# Tuning a nanobody against a Bergeyella DUF4286 protein

The target is a DUF4286 domain-containing protein from Bergeyella zoohelcum.

Target sequence: MAILSVSFHATPEKIEDWKVYLQGSVMPWAKNFCGEKRVLLSEIETEVVAEGKNYNLLLFFDNATLRNHFFDEKIALLIKDITATFGNEVMVFPSKLNQI

Starting nanobody, numbered sequentially along the chain: QVQLVESGGGLVQAGGSLRLSCTASGRGITFDLMAWFRQAPGKEREFLATVNLNTGSIYYMDSVKGRFTISRDKGKNTVYLQMDSLKPEDTAVYYCTAYSKSAGGRIYWGQGTQVTVSS

Predicted complex (target, then binder):
Amino acid sequence: MAILSVSFHATPEKIEDWKVYLQGSVMPWAKNFCGEKRVLLSEIETEVVAEGKNYNLLLFFDNATLRNHFFDEKIALLIKDITATFGNEVMVFPSKLNQI
Amino acid sequence: QVQLVESGGGLVQAGGSLRLSCTASGRGITFDLMAWFRQAPGKEREFLATVNLNTGSIYYMDSVKGRFTISRDKGKNTVYLQMDSLKPEDTAVYYCTAYSKSAGGRIYWGQGTQVTVSS
């Protein structure tokens, strides 16, 4: 099992619009490629009134080859689409995770 | 120039049903995705369901799966939310949203329609 973690930061001005795109575009897209049980979306908890909100998307793959292929082909396209819609108001931080 | 017109809200008894509709319009604009949110008094807006207007693909939040059904009218930029087995906890303002790539990736919000579920 190989993991891709994608974190997002949305500024206060764009939180509500980001939720529309995240739930309406990103989540169906992720579930279509990985399978419904292989996608986990979380809001990252913070103790203070933060400027904006942070989210994490975990994607689970059978092996690192499949995860790396998805990363190389699909994540760049996702970032391009998010940037076209939100500019710098949503930042995207992908990470390849290995179980230890 | 973009208009989202919501309808179908109102007062209903617990256990009852309502059907909301929303039509998105804008000259020279195509819409790719429509969604429903709601906001109860004193709470954050909550995502409910979405439909891709091009493919018909649908996604629901788990909290409404099985009770609410989203559907679309192909070619009319219209989305519906059928709400069954309504509970007082469903009392909220329901908002329609629409996303358009052709409008530069813009997201539009309706004015909202009140749904009140009495016990």

All structures and outcomes here are a model's predictions, and none has been checked by experiment.

1. Mutating the nanobody's threonine 50 to lysine and tyrosine 59 to arginine is predicted to impair binding. In the starting design, these CDR2 residues rest on the target, Thr50 against Gly24 and Tyr59 against Pro28 and Lys31, with a hydrogen bond to the lysine. The candidate has no reliable pose. Adding positive charge near Lys31 may be unfavorable, but the starting design remains the current lead whatever the cause.

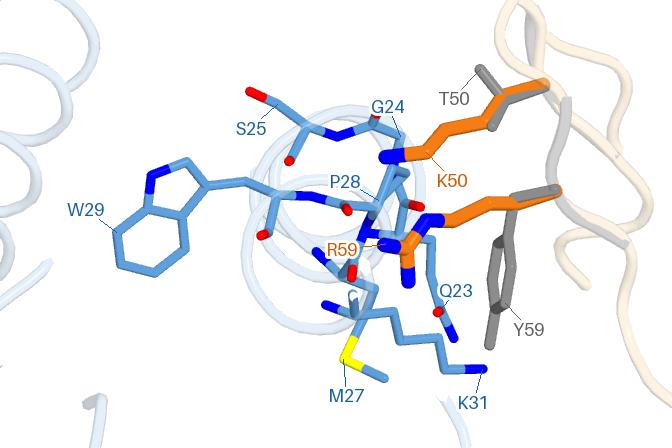
Threonine 50 to lysine and tyrosine 59 to arginine, overlaid on the earlier pose near Gly24, Pro28 and Lys31, with old side chains gray, new ones orange and target residues blue. Each close-up shows one of several predicted models, with close polar atoms joined by dashes; the text follows the consensus of the predictions, so the two can differ.

2. With threonine 50 to glutamine and tyrosine 59 to lysine, predicted affinity is much lower. Again the model cannot place the nanobody with confidence. Both pairs tried here lengthen residue 50 and remove the ring that lies on the target's Pro28, and either change could be responsible.

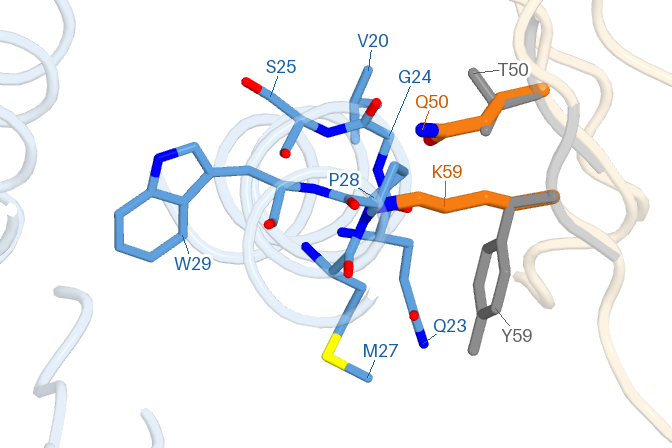
Threonine 50 to glutamine and tyrosine 59 to lysine, overlaid on the earlier pose near target Gly24 and Pro28.

3. Threonine 50 to tyrosine, paired with glycine 104 to leucine in CDR3, is predicted to impair binding severely. Gly104 only grazes the target's Ala84, while Thr50 sits against Gly24. Both replacements add bulk, so crowding is plausible, though there is no trustworthy pose to show it.

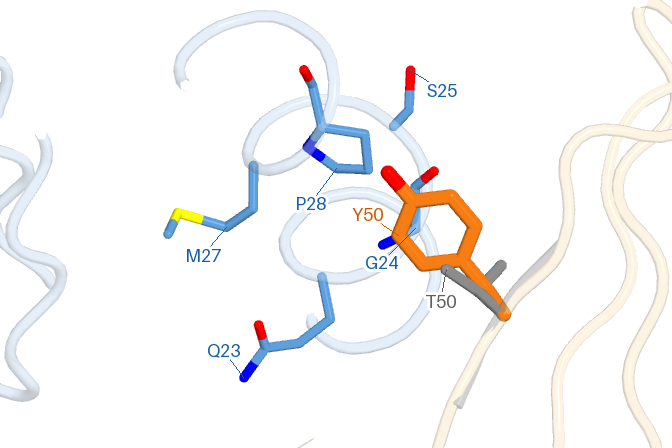
Threonine 50 to tyrosine, overlaid on the earlier pose near target Gln23, Gly24 and Pro28.

4. Changing glycine 105 to serine gives much higher predicted affinity. The CDR3 glycine hardly reaches the target's Thr85, whereas serine packs against it. That is a modest addition for so large a gain, and serine may also help by restricting the loop's flexibility. This candidate becomes the current lead.

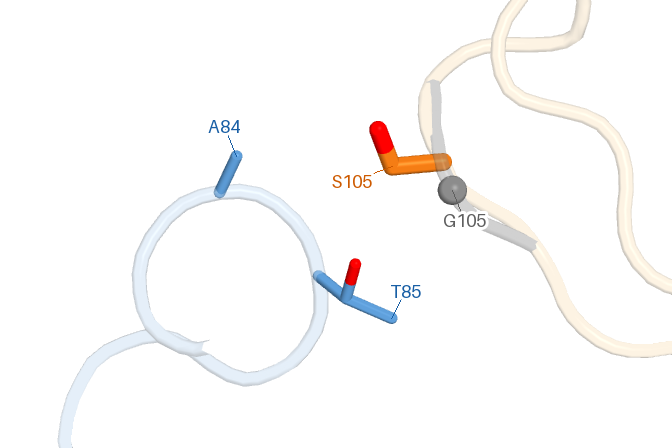
Glycine 105 to serine, beside target Ala84 and Thr85.

5. Threonine 97 to tyrosine and isoleucine 107 to phenylalanine, both in CDR3, are together predicted to improve binding greatly. Tyr97 keeps threonine's contact with the target's Val20, and also packs on and hydrogen-bonds to Asp17, while the nanobody's Trp109 loses its own bond to that aspartate. Phe107 retains isoleucine's contacts with Asp17 and Phe86 and exchanges Val20 for Thr85. The rings probably fill this patch better, though their contributions cannot be separated. Both are carried forward.

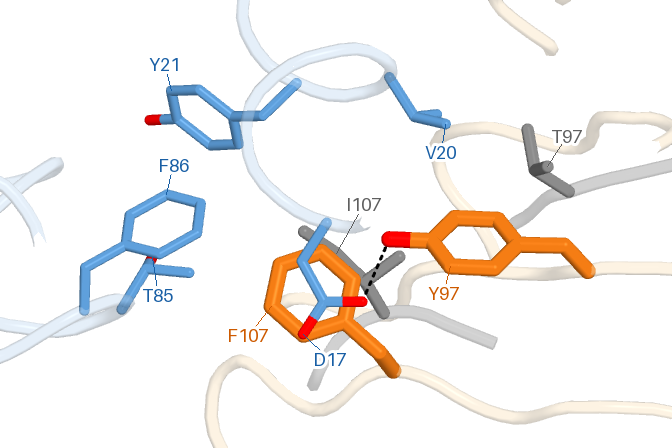
Threonine 97 to tyrosine and isoleucine 107 to phenylalanine, among target Asp17, Val20, Thr85 and Phe86.

6. Phenylalanine 107 to leucine leaves predicted affinity about the same. Leucine still lies against the target's Asp17 and Thr85 but no longer reaches Phe86, suggesting that a sizeable hydrophobic side chain is enough here. The current lead keeps Phe107.

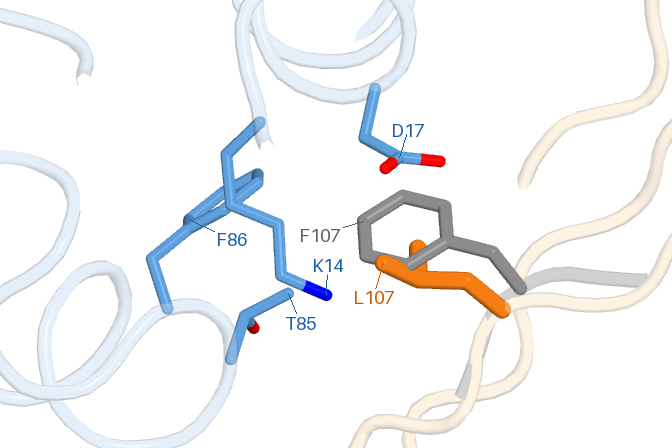
Phenylalanine 107 to leucine, near target Asp17, Thr85 and Phe86.

7. For phenylalanine 107 to glutamine, predicted affinity is far lower. Glutamine touches only the target's Asp17, giving up Thr85 and Phe86, and the nearby framework residue Trp109 comes away from Glu16. Since the similarly sized leucine is tolerated, the polar amide is the likely problem.

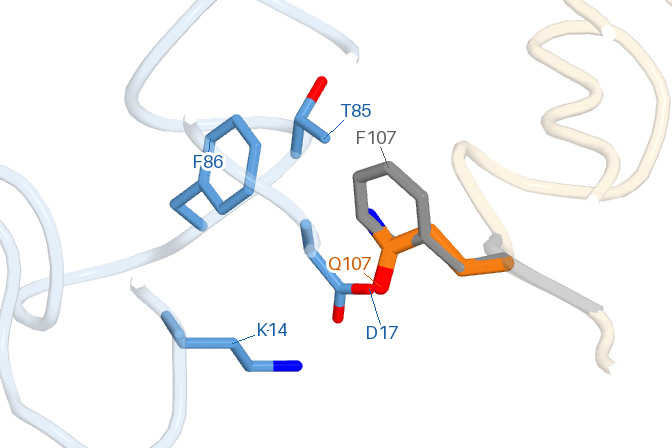
Phenylalanine 107 to glutamine, near target Asp17, Thr85 and Phe86.

8. Combining threonine 50 to glutamine with tyrosine 59 to serine is predicted to impair binding sharply. In the current lead, both original residues now pack on the target's Gln23, and Tyr59 hydrogen-bonds to it. The candidate yields no dependable pose. Neither new residue is charged, so charge alone is unlikely to explain the losses in CDR2.

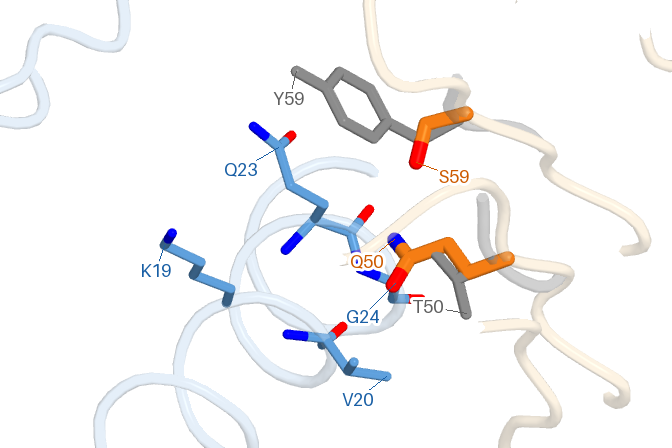
Threonine 50 to glutamine and tyrosine 59 to serine, overlaid on the earlier pose near target Gln23 and Gly24.

9. Predicted affinity is lower with leucine 33 to phenylalanine in CDR1 and tyrosine 99 to leucine in CDR3. Phe33 keeps leucine's contacts with the target's Val20 and Gly24 and adds Ser25. Leu99 only brushes Asp17, losing tyrosine's packing on Tyr21 and Thr85 and its hydrogen bond to Thr85. In CDR2, Thr50 leaves Gln23 and Ser57 leaves Pro28, which a new contact between Phe107 and the target's Lys14 apparently cannot offset. Neither mutation is kept.

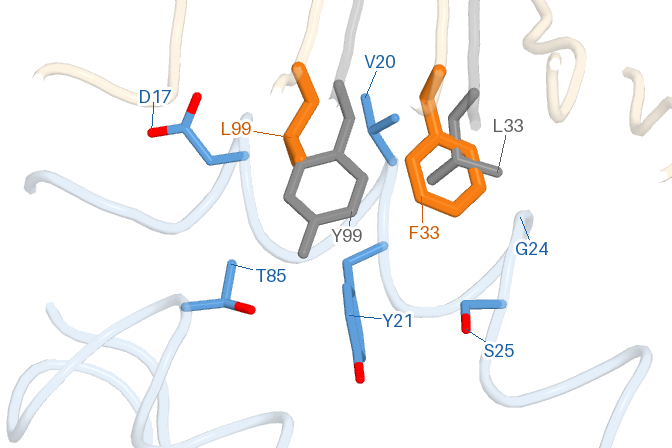
Leucine 33 to phenylalanine and tyrosine 99 to leucine, around target Val20, Tyr21, Gly24 and Thr85.

10. Tyrosine 97 to histidine together with serine 105 to arginine is predicted to improve binding. His97 preserves the hydrogen bond to the target's Asp17 but gives up tyrosine's packing on Asp17 and Val20, while Phe107 trades Thr85 for Val20. Where serine only packed on Thr85, the long, positive Arg105 lies along Ala84 and Thr85, hydrogen-bonds to Thr85 and forms a salt bridge with Asp81. That reach is an appealing explanation, but the gain belongs to the pair, which joins the current lead.

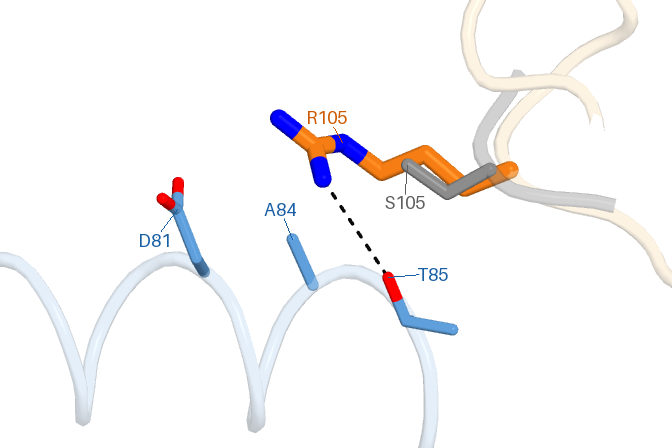
Serine 105 to arginine, beside target Asp81, Ala84 and Thr85.

11. Arginine 105 to histidine makes little difference to predicted affinity. Histidine still packs on the target's Ala84 and Thr85, and Phe107 regains Thr85, but the salt bridge and hydrogen bond from position 105 disappear. Covering this surface may matter more than pairing charges. Arg105 stays.

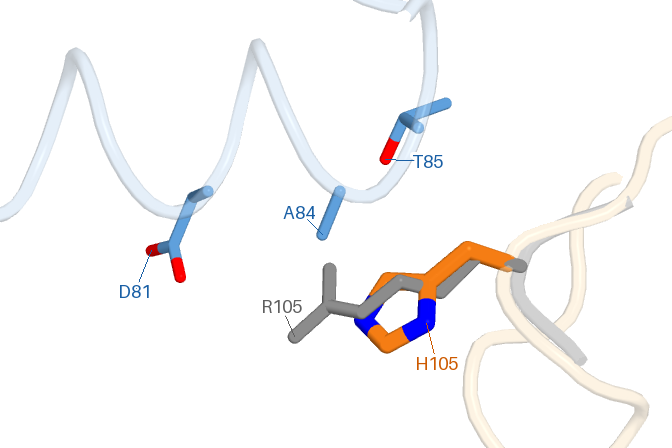
Arginine 105 to histidine, beside target Asp81, Ala84 and Thr85.

12. Two CDR1 mutations, leucine 33 to tryptophan and alanine 35 to proline, give far lower predicted affinity. Both original residues sit on the target's Val20, and both replacements leave it as the nanobody shifts: Trp33 lands on Ser25, Pro28 and Trp29, and Pro35 on Gly24. Framework residues Phe37 and Arg45 lose the target's Glu16, including Arg45's salt bridge, although Glu44 finds a new one with Lys19. Tryptophan's bulk or proline's rigid backbone could be disturbing the fit.

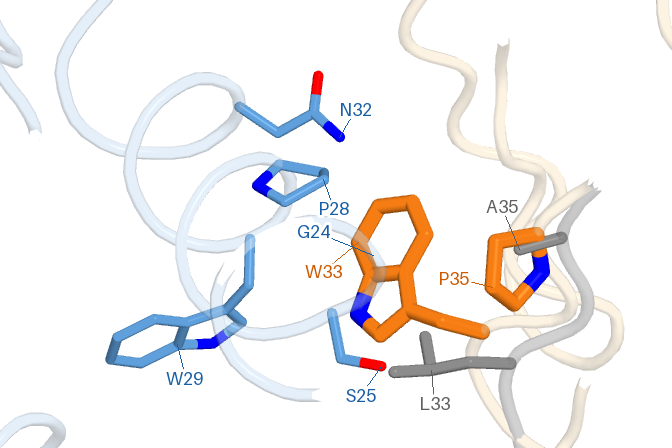
Leucine 33 to tryptophan and alanine 35 to proline, with the old binder overlaid on the new pose near target Gly24, Ser25, Pro28 and Trp29.

13. On its own, alanine 35 to aspartate is predicted to impair binding badly. Alanine's methyl group rests on the target's Val20, and with aspartate the model finds no convincing pose. Burying a charge against a hydrophobic side chain is usually costly, which is the likely explanation.

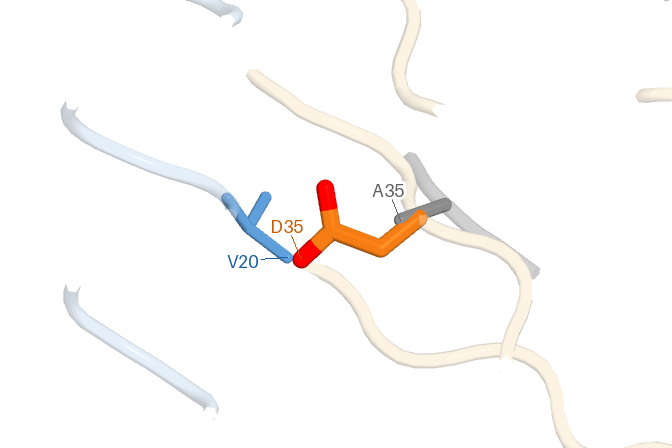
Alanine 35 to aspartate, overlaid on the earlier pose beside target Val20.

14. Threonine 50 to tyrosine, this time alone, makes predicted affinity much lower. Tyrosine keeps threonine's packing on the target's Gln23, adds Gly24 and hydrogen-bonds to the Gln23 backbone. Its neighbors pay for this: the framework's Phe47 loses Lys19 and Gln23, and Ser57 loses Pro28. The large ring seems to prop the surfaces apart, so a residue can gain contacts while the interface suffers.

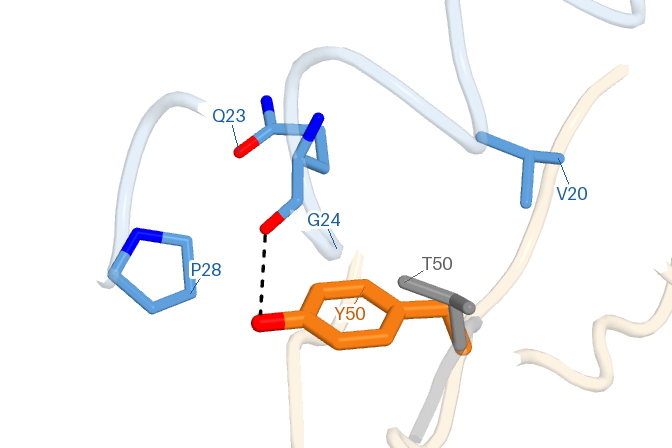
Threonine 50 to tyrosine, near target Val20, Gln23, Gly24 and Pro28.

15. Returning histidine 97 to threonine leaves predicted binding essentially unchanged. Threonine just skims the target's Val20 and makes no hydrogen bond to Asp17, but Trp109 takes that role back, suggesting that either nanobody residue can serve. Arg105 also loses its contacts with Asp81 and Thr85 at no evident net cost. The current lead retains His97.

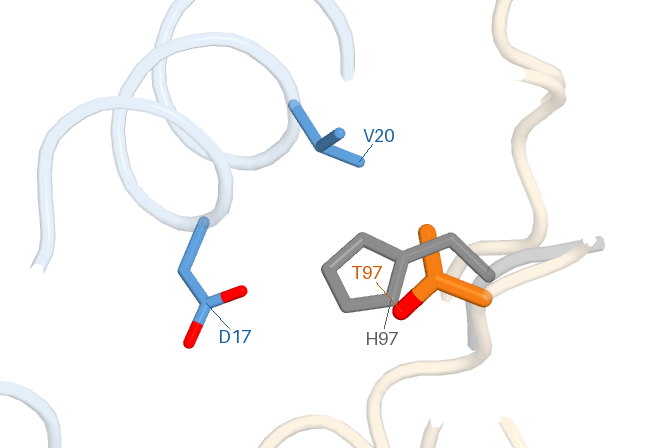
Histidine 97 to threonine, near target Asp17 and Val20.

16. Predicted affinity drops steeply with tyrosine 59 to arginine and arginine 105 to glycine. The pair removes the ring that engages the target's Gln23 and the side chain that spans Asp81, Ala84 and Thr85, and no credible pose results. The loss fits the earlier advantage of serine over glycine at 105, though position 59 may contribute too.

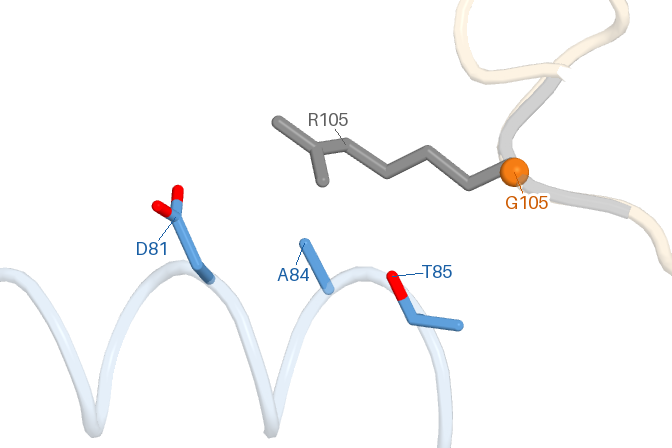
Arginine 105 to glycine, overlaid on the earlier pose beside target Asp81, Ala84 and Thr85.

17. Tyrosine 99 to leucine alone has about the same predicted affinity as the current lead. Leucine holds on to the target's Tyr21 but loses the packing and hydrogen bond at Thr85. Arg105 also leaves Thr85 and Phe107 leaves Tyr21, perhaps balanced by Leu33 reaching Tyr21 and the nanobody's Lys101 forming a salt bridge with Asp81. This points toward Phe33 as the trouble in candidate 9, although that was built on an earlier lead. Tyr99 stays.

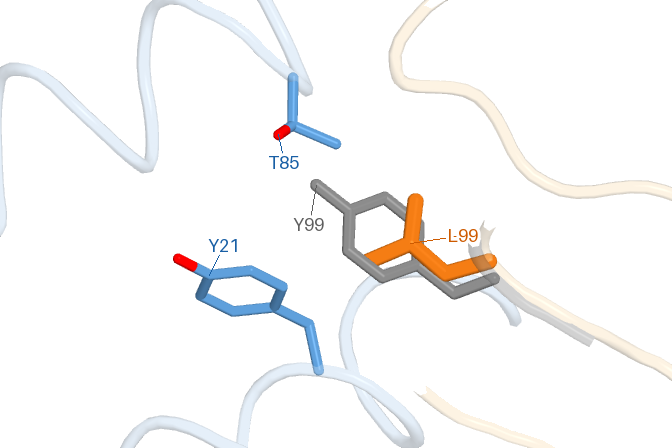
Tyrosine 99 to leucine, beside target Tyr21 and Thr85.

The best design overall is candidate 10, which differs from the start by His97, Arg105 and Phe107. It has a confidently modelled interface and much higher predicted affinity.

Final sequence: QVQLVESGGGLVQAGGSLRLSCTASGRGITFDLMAWFRQAPGKEREFLATVNLNTGSIYYMDSVKGRFTISRDKGKNTVYLQMDSLKPEDTAVYYCHAYSKSAGRRFYWGQGTQVTVSS

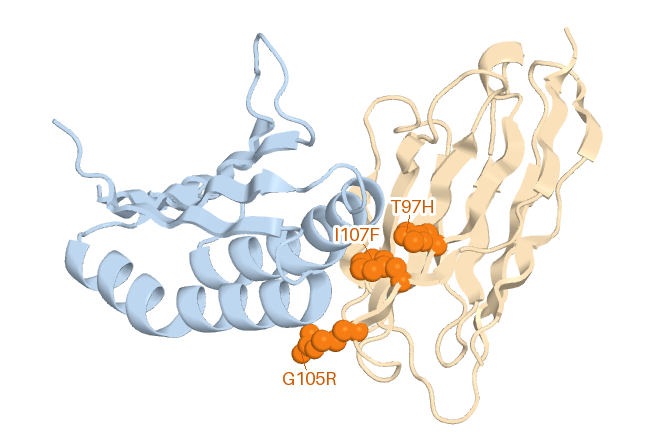
The final complex, with the target pale blue, the nanobody pale orange and side chains that differ from the start as orange spheres.

On this target, the predictions favor a close hydrophobic fit around Val20, supplied by the nanobody's Leu33, Ala35, Phe37, Phe47 and Phe107, with Arg45 and Trp109 meeting the target's Glu16. Position 107 does well with phenylalanine or leucine and poorly with polar glutamine. Position 105 benefits from a side chain near the target's Ala84 and Thr85: serine beats glycine, and arginine and histidine perform alike. Positions 97 and 99 are more forgiving, accepting histidine or threonine and tyrosine or leucine respectively, apparently because neighbors compensate.

Facing the target's Gln23 and Gly24, the predictions favor keeping the small Thr50 and the aromatic Tyr59, though 59 was never changed alone. They argue against bulk at 50 and a negative charge at 35 and, less directly, against large rings at 33 or proline at 35.